The target is a bacterial VOC domain-containing protein, and the binder is a 66-residue minibinder with three helices.

Target sequence: MLDHVSLTVADLARAEHFYDAIFAALDVPKVGSDHADAWIGYGERSDADHPERSYFSVRLGPAPDDAPRRHYCFKASTRAAVDAFWQAGVTHGGFDLGAPGLRHYHASYYAAFLFDPDGNRIEAVCHRADAG

Starting binder: QRVYSSAEMRRLMDEFHRQLRQSKAAGDEEAFARYVRENMSEFLEANGVDVSEFIERYLRYWDSLQ

Predicted complex (target, then binder):
């Protein structure tokens, strides 16, 4: 559905430290970084042979226009990956916004919520029933 | 319950990081802890975060910066 999304941060090195850790916990590869364009990316770039890929980019820039409920939610393959996402975030400059646990959206909605170091809201979710 | 806009959050985080950098450069963990208690307690408590636990966690993160 989404090919790519971006968010902006005030300090790219600080954001890289945080996002490297949380995406490693989610088993999401790093696409790369570009110091000239103040950019870092995670996921997989699409091309003609792989049009289904998607990636997430982090850029140096101002706060976005205000929508107080704006956030990005990443898929986790396991509940353990949601736990690891949260632990990596709170130990790498993020802020706890909701510890890992079941939510009331459906019976298997297992999620955690963070602020990144610049106050951007992020979430990871696993929809699978608990298998370990 | 407080809801912060993206711009308000950025301003809060900019000041927080300015204070952290200043306290780290001075080696003054108590100045950082005092800043958090005086300026962030309401925000942290509104989000269910224990202020003392937050300070301890962030100082461990501070030590992990290499």
């Amino acid at each position: 559905m989404l090919d790519h999304v971006s968010l902006t941060v005030a300090d790219l090195a600080r954001a890289e430290h945080f996002y490297d850790a949380i995406f490693a916990a989610l088993d999401v590869p790093k696409v790369g970084s570009d110091h000239a364009d103040a950019w870092i990316g995670y996921g997989e770039r699409s091309d003609a042979d792989h049009p289904e890929r998607s990636y997430f980019s982090v850029r140096l820039g101002p706060a976005p226009d205000d929508a107080p409920r704006r956030h990005y939610c990443f898929k986790a393959s396991t509940r353990a990956a949601v736990d690891a996402f949260w632990q990596a975030g709170v130990t790498h400059g993020g802020f706890d916004l909701g510890a890992p646990g079941l939510r009331h959206y459906h019976a298997s909605y297992y999620a955690a919520f963070l602020f990144d170091p610049d106050g951007n809201r992020i979430e990871a979710v696993c929809h699978r029933a608990d298998a370990g | 319950q407080r809801v912060y806009s993206s711009a308000e959050m950025r301003r809060l985080m900019d000041e927080f990081h300015r204070q952290l950098r200043q306290s780290k450069a001075a080696g003054d963990e108590e100045a950082f802890a005092r800043y958090v208690r005086e300026n962030m307690s309401e925000f942290l408590e509104a989000n269910g975060v224990d202020v003392s636990e937050f300070i301890e966690r962030y100082l461990r993160y501070w030590d992990s910066l290499q």

The site centres on the target's strand residues F95, L97 and F115, bordered by helices and by loops that carry D66, G93 and D118. At the start, the binder's first helix lies along the target's F95, F115 and the loop around D118, its second reaches L97 and F115, and its third meets F95 and the loop at H92 and G93.

All structures and outcomes here are computed, not measured, with each change judged by how a predictive model rates the interface. Every step alters the best design so far, called the parent.

## Step 1: F43W

Changing the binder's F43 to tryptophan is expected to hurt. In the parent, this phenylalanine on the second helix rests against the target's F115. Tryptophan is also aromatic, but its double ring may be too bulky for the space. The variant has no reliable placement on the target, so crowding is only an inference. The parent stays.

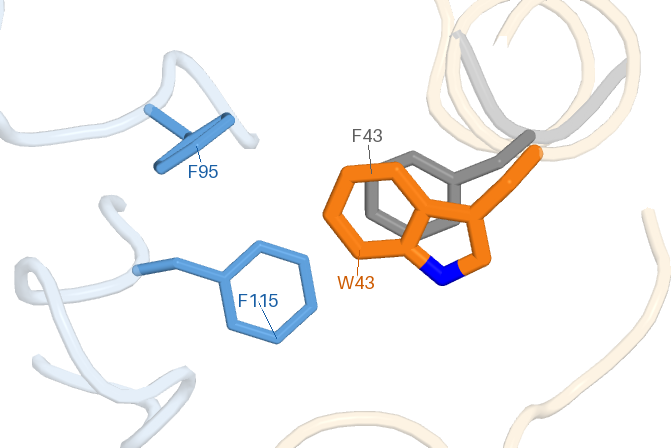
F43W near the target's F95 and F115, with the variant laid onto the parent's pose, the old side chain in gray, the new one in orange and target residues in blue. Here and below, any dashes link polar atoms that lie close in one sampled model; the text counts only contacts that most of the models share.

## Step 2: F43D

At the same position, F43D brings a large predicted loss. Aspartate is short and charged, a poor substitute for a ring lying against the target's F115, and burying it would cost favorable interactions with water. Again the model cannot settle on a bound arrangement, and F43 remains.

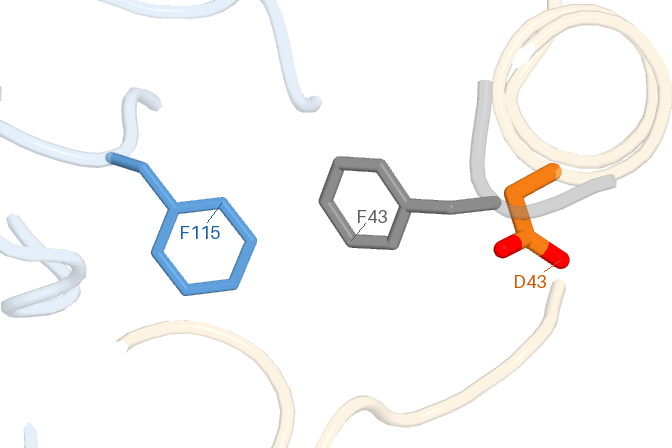
F43D beside the target's F115.

## Step 3: R10M

With R10M, predicted affinity increases sharply. The binder's R10, on the first helix, hydrogen-bonds to the backbone of the target's T8 and G61 and lies against its V9, A10 and A63. Methionine gives these up and rests on the target's D118. Elsewhere, the binder's S6 gains a hydrogen bond to the target's P64 backbone and a contact with its D65, while the binder's D14 forms a salt bridge with the target's R14.

A plausible reading is that arginine held the helix in a less favorable position, and a flexible, uncharged side chain lets it resettle. Losing hydrogen bonds can be worthwhile when the rest of the interface fits better. R10M is carried forward.

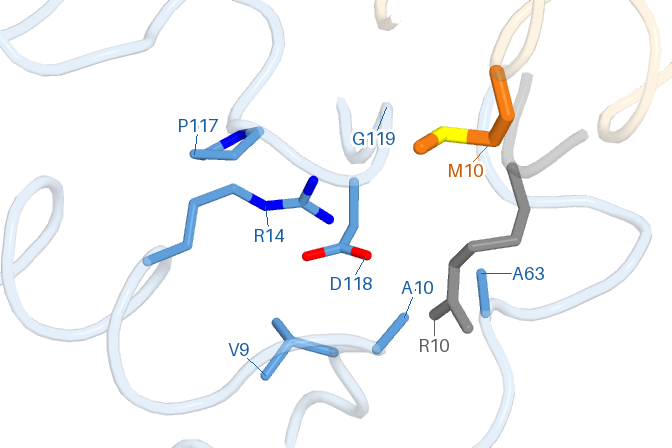
R10M among the target's V9, A10, R14, A63 and D118.

## Step 4: S6N and F43E

The pair S6N and F43E ranks far worse, and no dependable complex emerges. In the new parent, the binder's S6 hydrogen-bonds to the backbone of the target's P64, D65 and A67, while its F43 touches the target's F95 and F115. Asparagine may be too long for the loop, and glutamate brings charge to an aromatic patch. The latter echoes F43D, but the two effects cannot be separated. Neither change is kept.

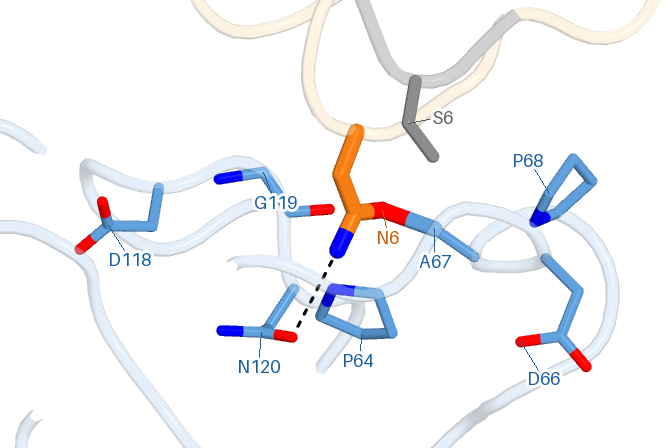
S6N by the target's P64, D66, A67 and D118.

## Step 5: F16L and R57A

Together, F16L and R57A are expected to hurt badly. The binder's F16, on the first helix, leans on the target's F95. Its R57, on the third, lies against the target's W86 and A99 and forms a salt bridge with D96. Leucine removes an aromatic ring, and alanine removes both reach and charge. With the variant's position uncertain, either or both could be responsible, and both are dropped.

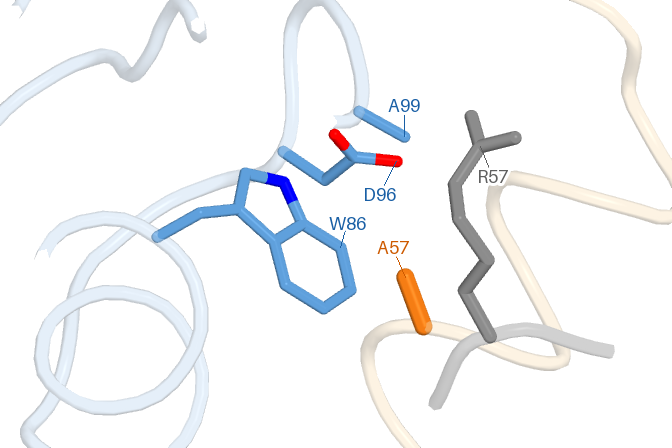
R57A near the target's W86, D96 and A99, with the variant laid onto the parent's pose.

## Step 6: R57L

Predicted affinity decreases with R57L. Leucine still touches the target's W86, but loses the A99 contact and the D96 salt bridge. The binder's Y58 also loses its hydrogen bond to the target's G94 backbone, and the binder's Q66 no longer packs against the target's T91. Arginine seems to do two jobs, with its long stem covering nonpolar surface and its tip pairing with an acid. Leucine can do only part of the first, so R57 stays.

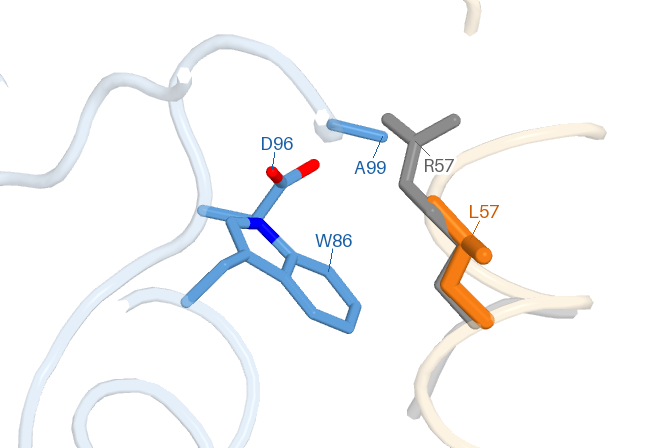
R57L with the target's W86, D96 and A99.

## Step 7: F54Y

F54Y gives a large predicted loss. The binder's F54, on the third helix, sits against the target's F95 and D96, and tyrosine adds only a hydroxyl. In a snug, nonpolar spot, that group could clash or be buried without a partner. No trustworthy bound structure is available to check this. The parent is unchanged.

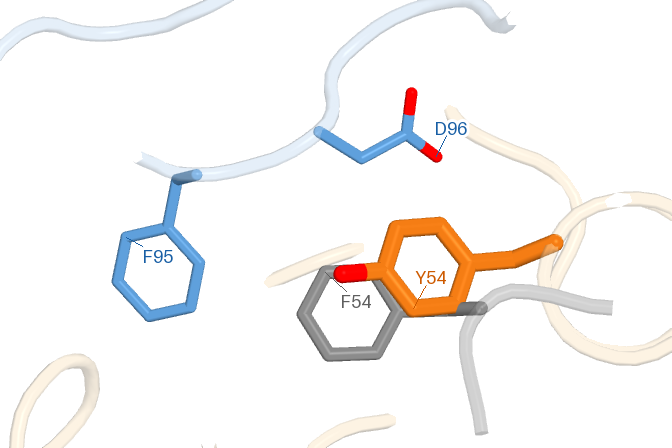
F54Y next to the target's F95 and D96.

## Step 8: M9W and H17S

A variant carrying M9W and H17S ranks far below the parent. Both positions lie on the binder's first helix, where M9 fits against the target's P68, F115 and G119, and H17 hydrogen-bonds to the backbone of the target's G93 and G94. Tryptophan may overfill the first space, while serine may be too short to reach across the second. The model finds no convincing fit, the blame cannot be divided, and both changes are discarded.

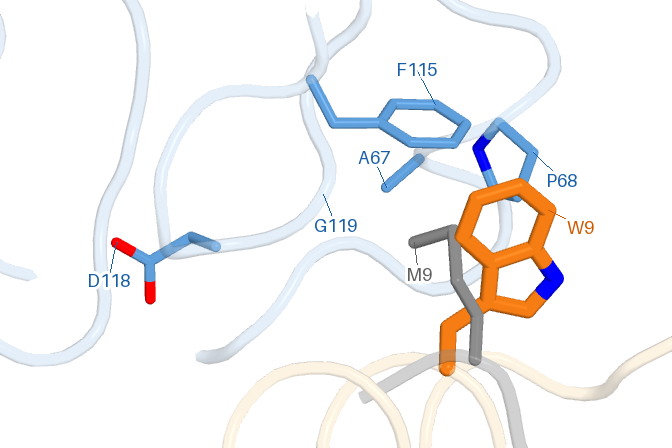
M9W near the target's P68, F115, D118 and G119.

## Step 9: V49A and Y61G

Combining V49A with Y61G lowers predicted affinity steeply. The binder's V49, in a loop, touches the target's L97, and its Y61, on the third helix, covers the target's W86 and Q87. Both changes strip away packing surface, and glycine also tends to destabilize helices. These are possible causes only, since the variant has no well-defined position on the target. The parent stands.

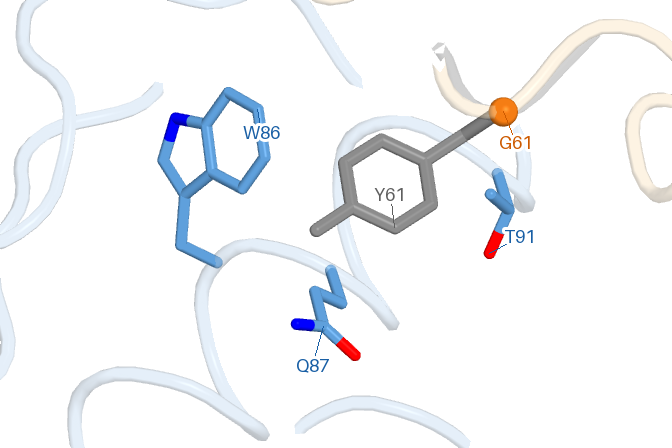
Y61G by the target's W86, Q87 and T91, with the variant laid onto the parent's pose.

## Step 10: Y58N

Y58N is a predicted loss. The binder's Y58 packs against the target's V90 and D96 and hydrogen-bonds to the backbone of G94 and D96. Asparagine is polar but much shorter, and only grazes D96. The binder's L65 picks up a contact with the target's V90, but the binder's D14 loses its salt bridge and its Q66 loses a backbone hydrogen bond with the target's T91. Polarity without reach appears insufficient, and Y58 is retained.

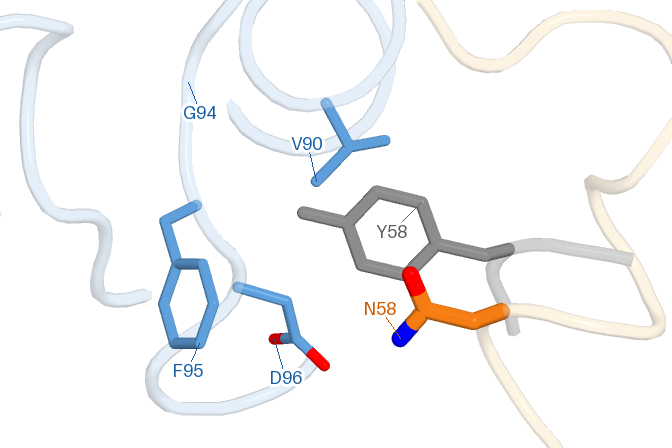
Y58N with the target's V90, G94, F95 and D96.

## Step 11: L44A

Shortening L44 to alanine is expected to hurt greatly. This leucine, on the binder's second helix, is part of the nonpolar cluster around the target's F95. Alanine probably leaves a cavity there, and may also loosen the binder's own core. The complex is no longer modelled with confidence, and the change is set aside.

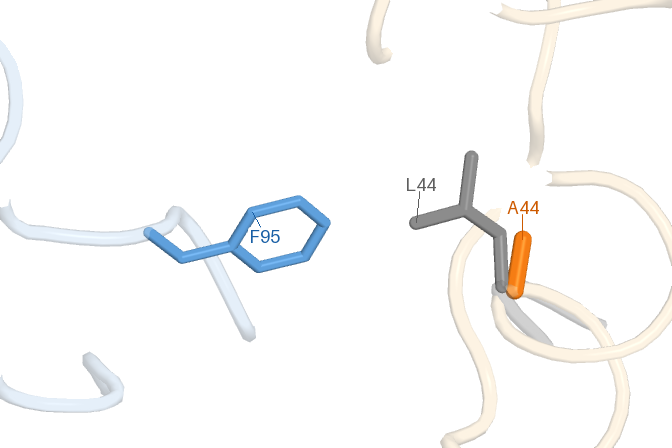
L44A beside the target's F95.

## Step 12: Y58F

Y58F ranks far worse than the parent. Phenylalanine keeps the contact with the target's V90, but loses the packing on D96 and the hydrogen bonds to the G94 and D96 backbone. Taken with Y58N, this suggests that the position needs a hydroxyl held out at the end of a ring. The contacts do not explain why phenylalanine fares worse than asparagine. Tyrosine stays.

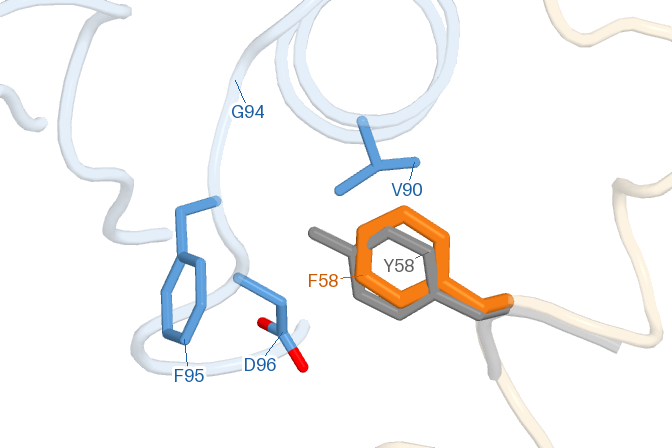
Y58F with the target's V90, G94, F95 and D96.

## Step 13: L65N

For L65N, the predicted loss is large. The binder's L65, in its C-terminal tail, rests on the target's T91, whereas asparagine makes no lasting contact. The neighboring binder residue Q66 also loses its backbone hydrogen bond with the target's T91 and its packing on T91 and H92. Leucine probably pins the tail down so that Q66 can engage, and it is retained.

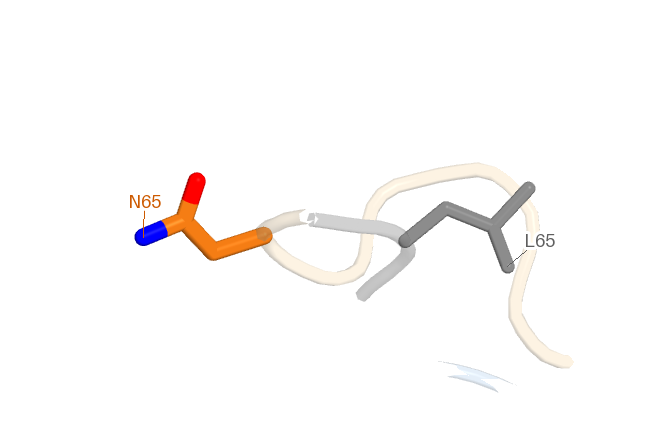
L65N, with the parent binder laid onto the new pose and no target residue close enough to draw.

## Step 14: S6E

Predicted affinity falls sharply with S6E. The binder's small S6 tucks against the backbone of the target's loop from P64 to A67. Glutamate is longer and would bring negative charge close to the target's D65 and D66. Size, repulsion or both may be at fault, though the variant's placement is too uncertain to tell. S6 remains.

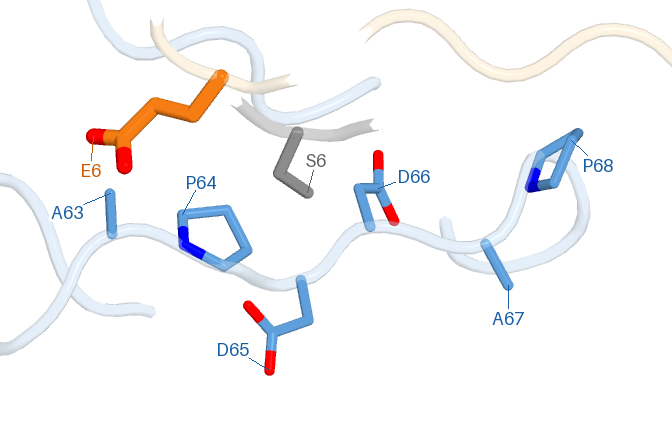
S6E along the target's loop from A63 to P68, including D65 and D66.

## Step 15: M13L

M13L is expected to help. On the binder's first helix, M13 touches the target's F95, F115 and P117, and leucine keeps the aromatic partners while letting go of P117. The binder's H17 also loses its hydrogen bond to the target's G94 backbone. The contacts therefore do not account for the predicted gain, though leucine's lower flexibility and good helix propensity may contribute. M13L joins the parent.

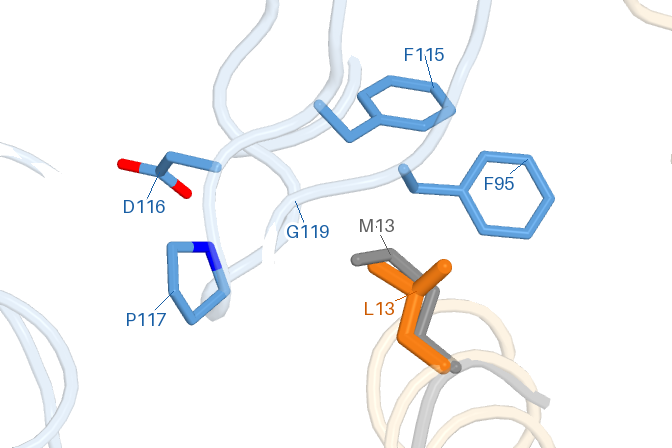
M13L near the target's F95, F115 and P117.

## Step 16: L13R

Changing the new leucine to arginine, L13R, produces a large predicted loss. The binder's L13 faces the target's F95 and F115, where a long, charged side chain would probably be cut off from water. No credible bound arrangement results. Methionine and leucine both fit here, which points to a need for a nonpolar residue, and L13 is kept.

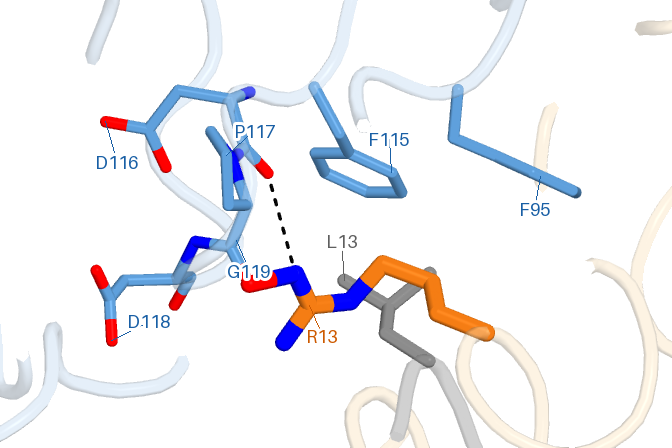
L13R among the target's F95, F115, P117 and D118.

## Step 17: F43Y and L65M

With F43Y and L65M together, the design ranks far worse. The binder's Y43 still touches the target's F95 but no longer F115, while its M65 keeps the target's T91 and adds V90. The binder's N47 loses the target's L97 and F115, and the binder's V49 also loses L97. These losses cluster near position 43, hinting that the hydroxyl displaces the second helix, although neither change is tested alone. Both are left behind.

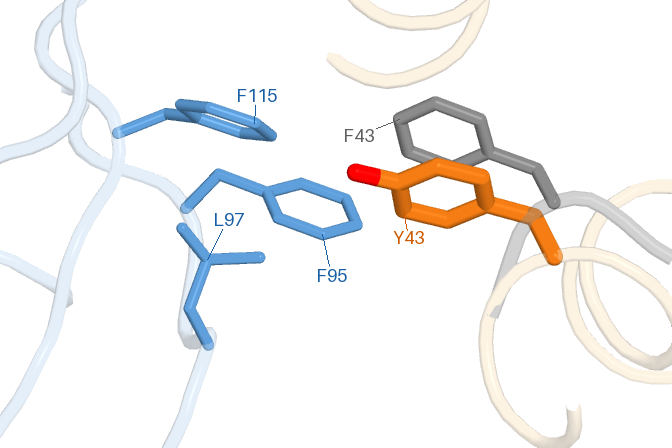
F43Y with the target's F95, L97 and F115.

## Step 18: M9T

M9T leaves predicted affinity about the same. Threonine keeps the contact with the target's F115 but not those with P68 and G119, and the binder's Q66 slips off the target's H92. Methionine's extra reach thus seems dispensable, a reminder that not every contact carries weight. With no clear benefit, the parent keeps M9.

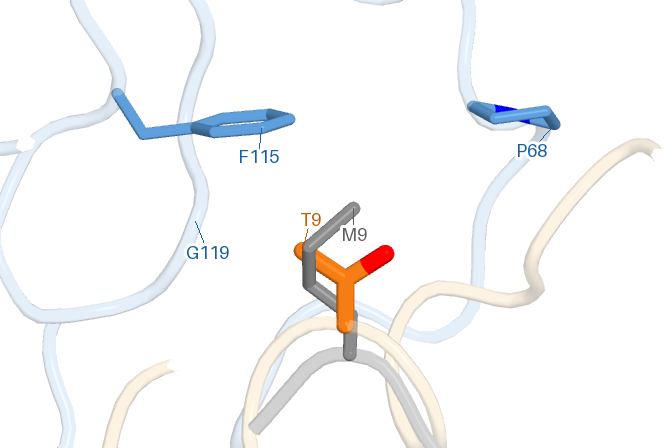
M9T by the target's P68, F115 and G119.

## Step 19: L44I and Y61V

L44I and Y61V together bring a predicted gain. The binder's I44 packs against the target's F95 as leucine did, preserving the bulk that alanine lacked. Its V61 keeps the target's W86 and Q87 and adds T91, while its L13 loses the target's F115. A compact valine may let the third helix sit more closely, but the credit cannot be assigned to either change alone. Both are carried forward.

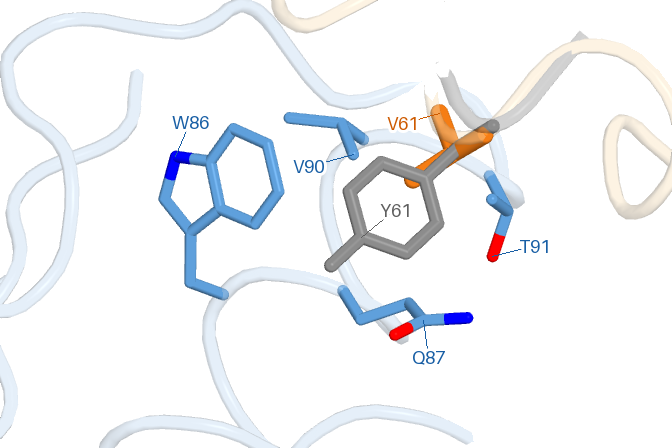
Y61V with the target's W86, Q87, V90 and T91.

## What the target favors

The best design overall carries R10M, M13L, L44I and Y61V. It ranks far better than the start, and its interface is predicted with confidence.

Final binder: QRVYSSAEMMRLLDEFHRQLRQSKAAGDEEAFARYVRENMSEFIEANGVDVSEFIERYLRVWDSLQ

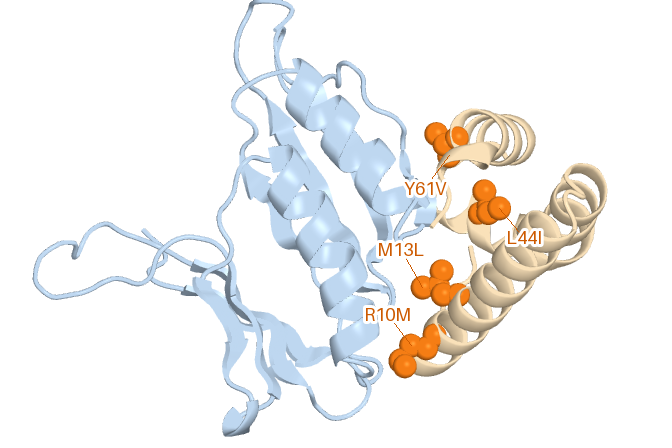
The final complex, with the target in pale blue, the binder in pale orange and side chains that differ from the start as orange spheres.

The predictions favor a close-fitting nonpolar cluster around the target's F95, supplied by the binder's L13, F16, M40, F43, I44 and F54. The binder's M9, F43, N47 and V49 extend this cover over the target's F115 and L97. Phenylalanine is preferred at binder positions 43 and 54, leucine at 13, and leucine or isoleucine at 44, while position 9 accepts methionine or threonine.

Around that cluster, the predictions favor specific polar partners on the binder: a small serine at 6 for the target's acidic loop, arginine at 57 for the target's D96, and tyrosine at 58 for the backbone of its G94 and D96. The binder's D14 also pairs with the target's R14, and its H17 with the target's G93 backbone, though neither is tested alone. Methionine is favored over arginine at binder position 10. Valine at 61, tested only alongside I44, and leucine at 65 cover the target's helix from W86 to T91.

The changes to avoid, as predicted, are charge at binder positions 13 and 43, glutamate at 6, larger rings or added hydroxyls within the aromatic cluster, a cavity at 44, and the loss of the salt bridge at 57, the hydroxyl at 58 or the nonpolar anchor at 65.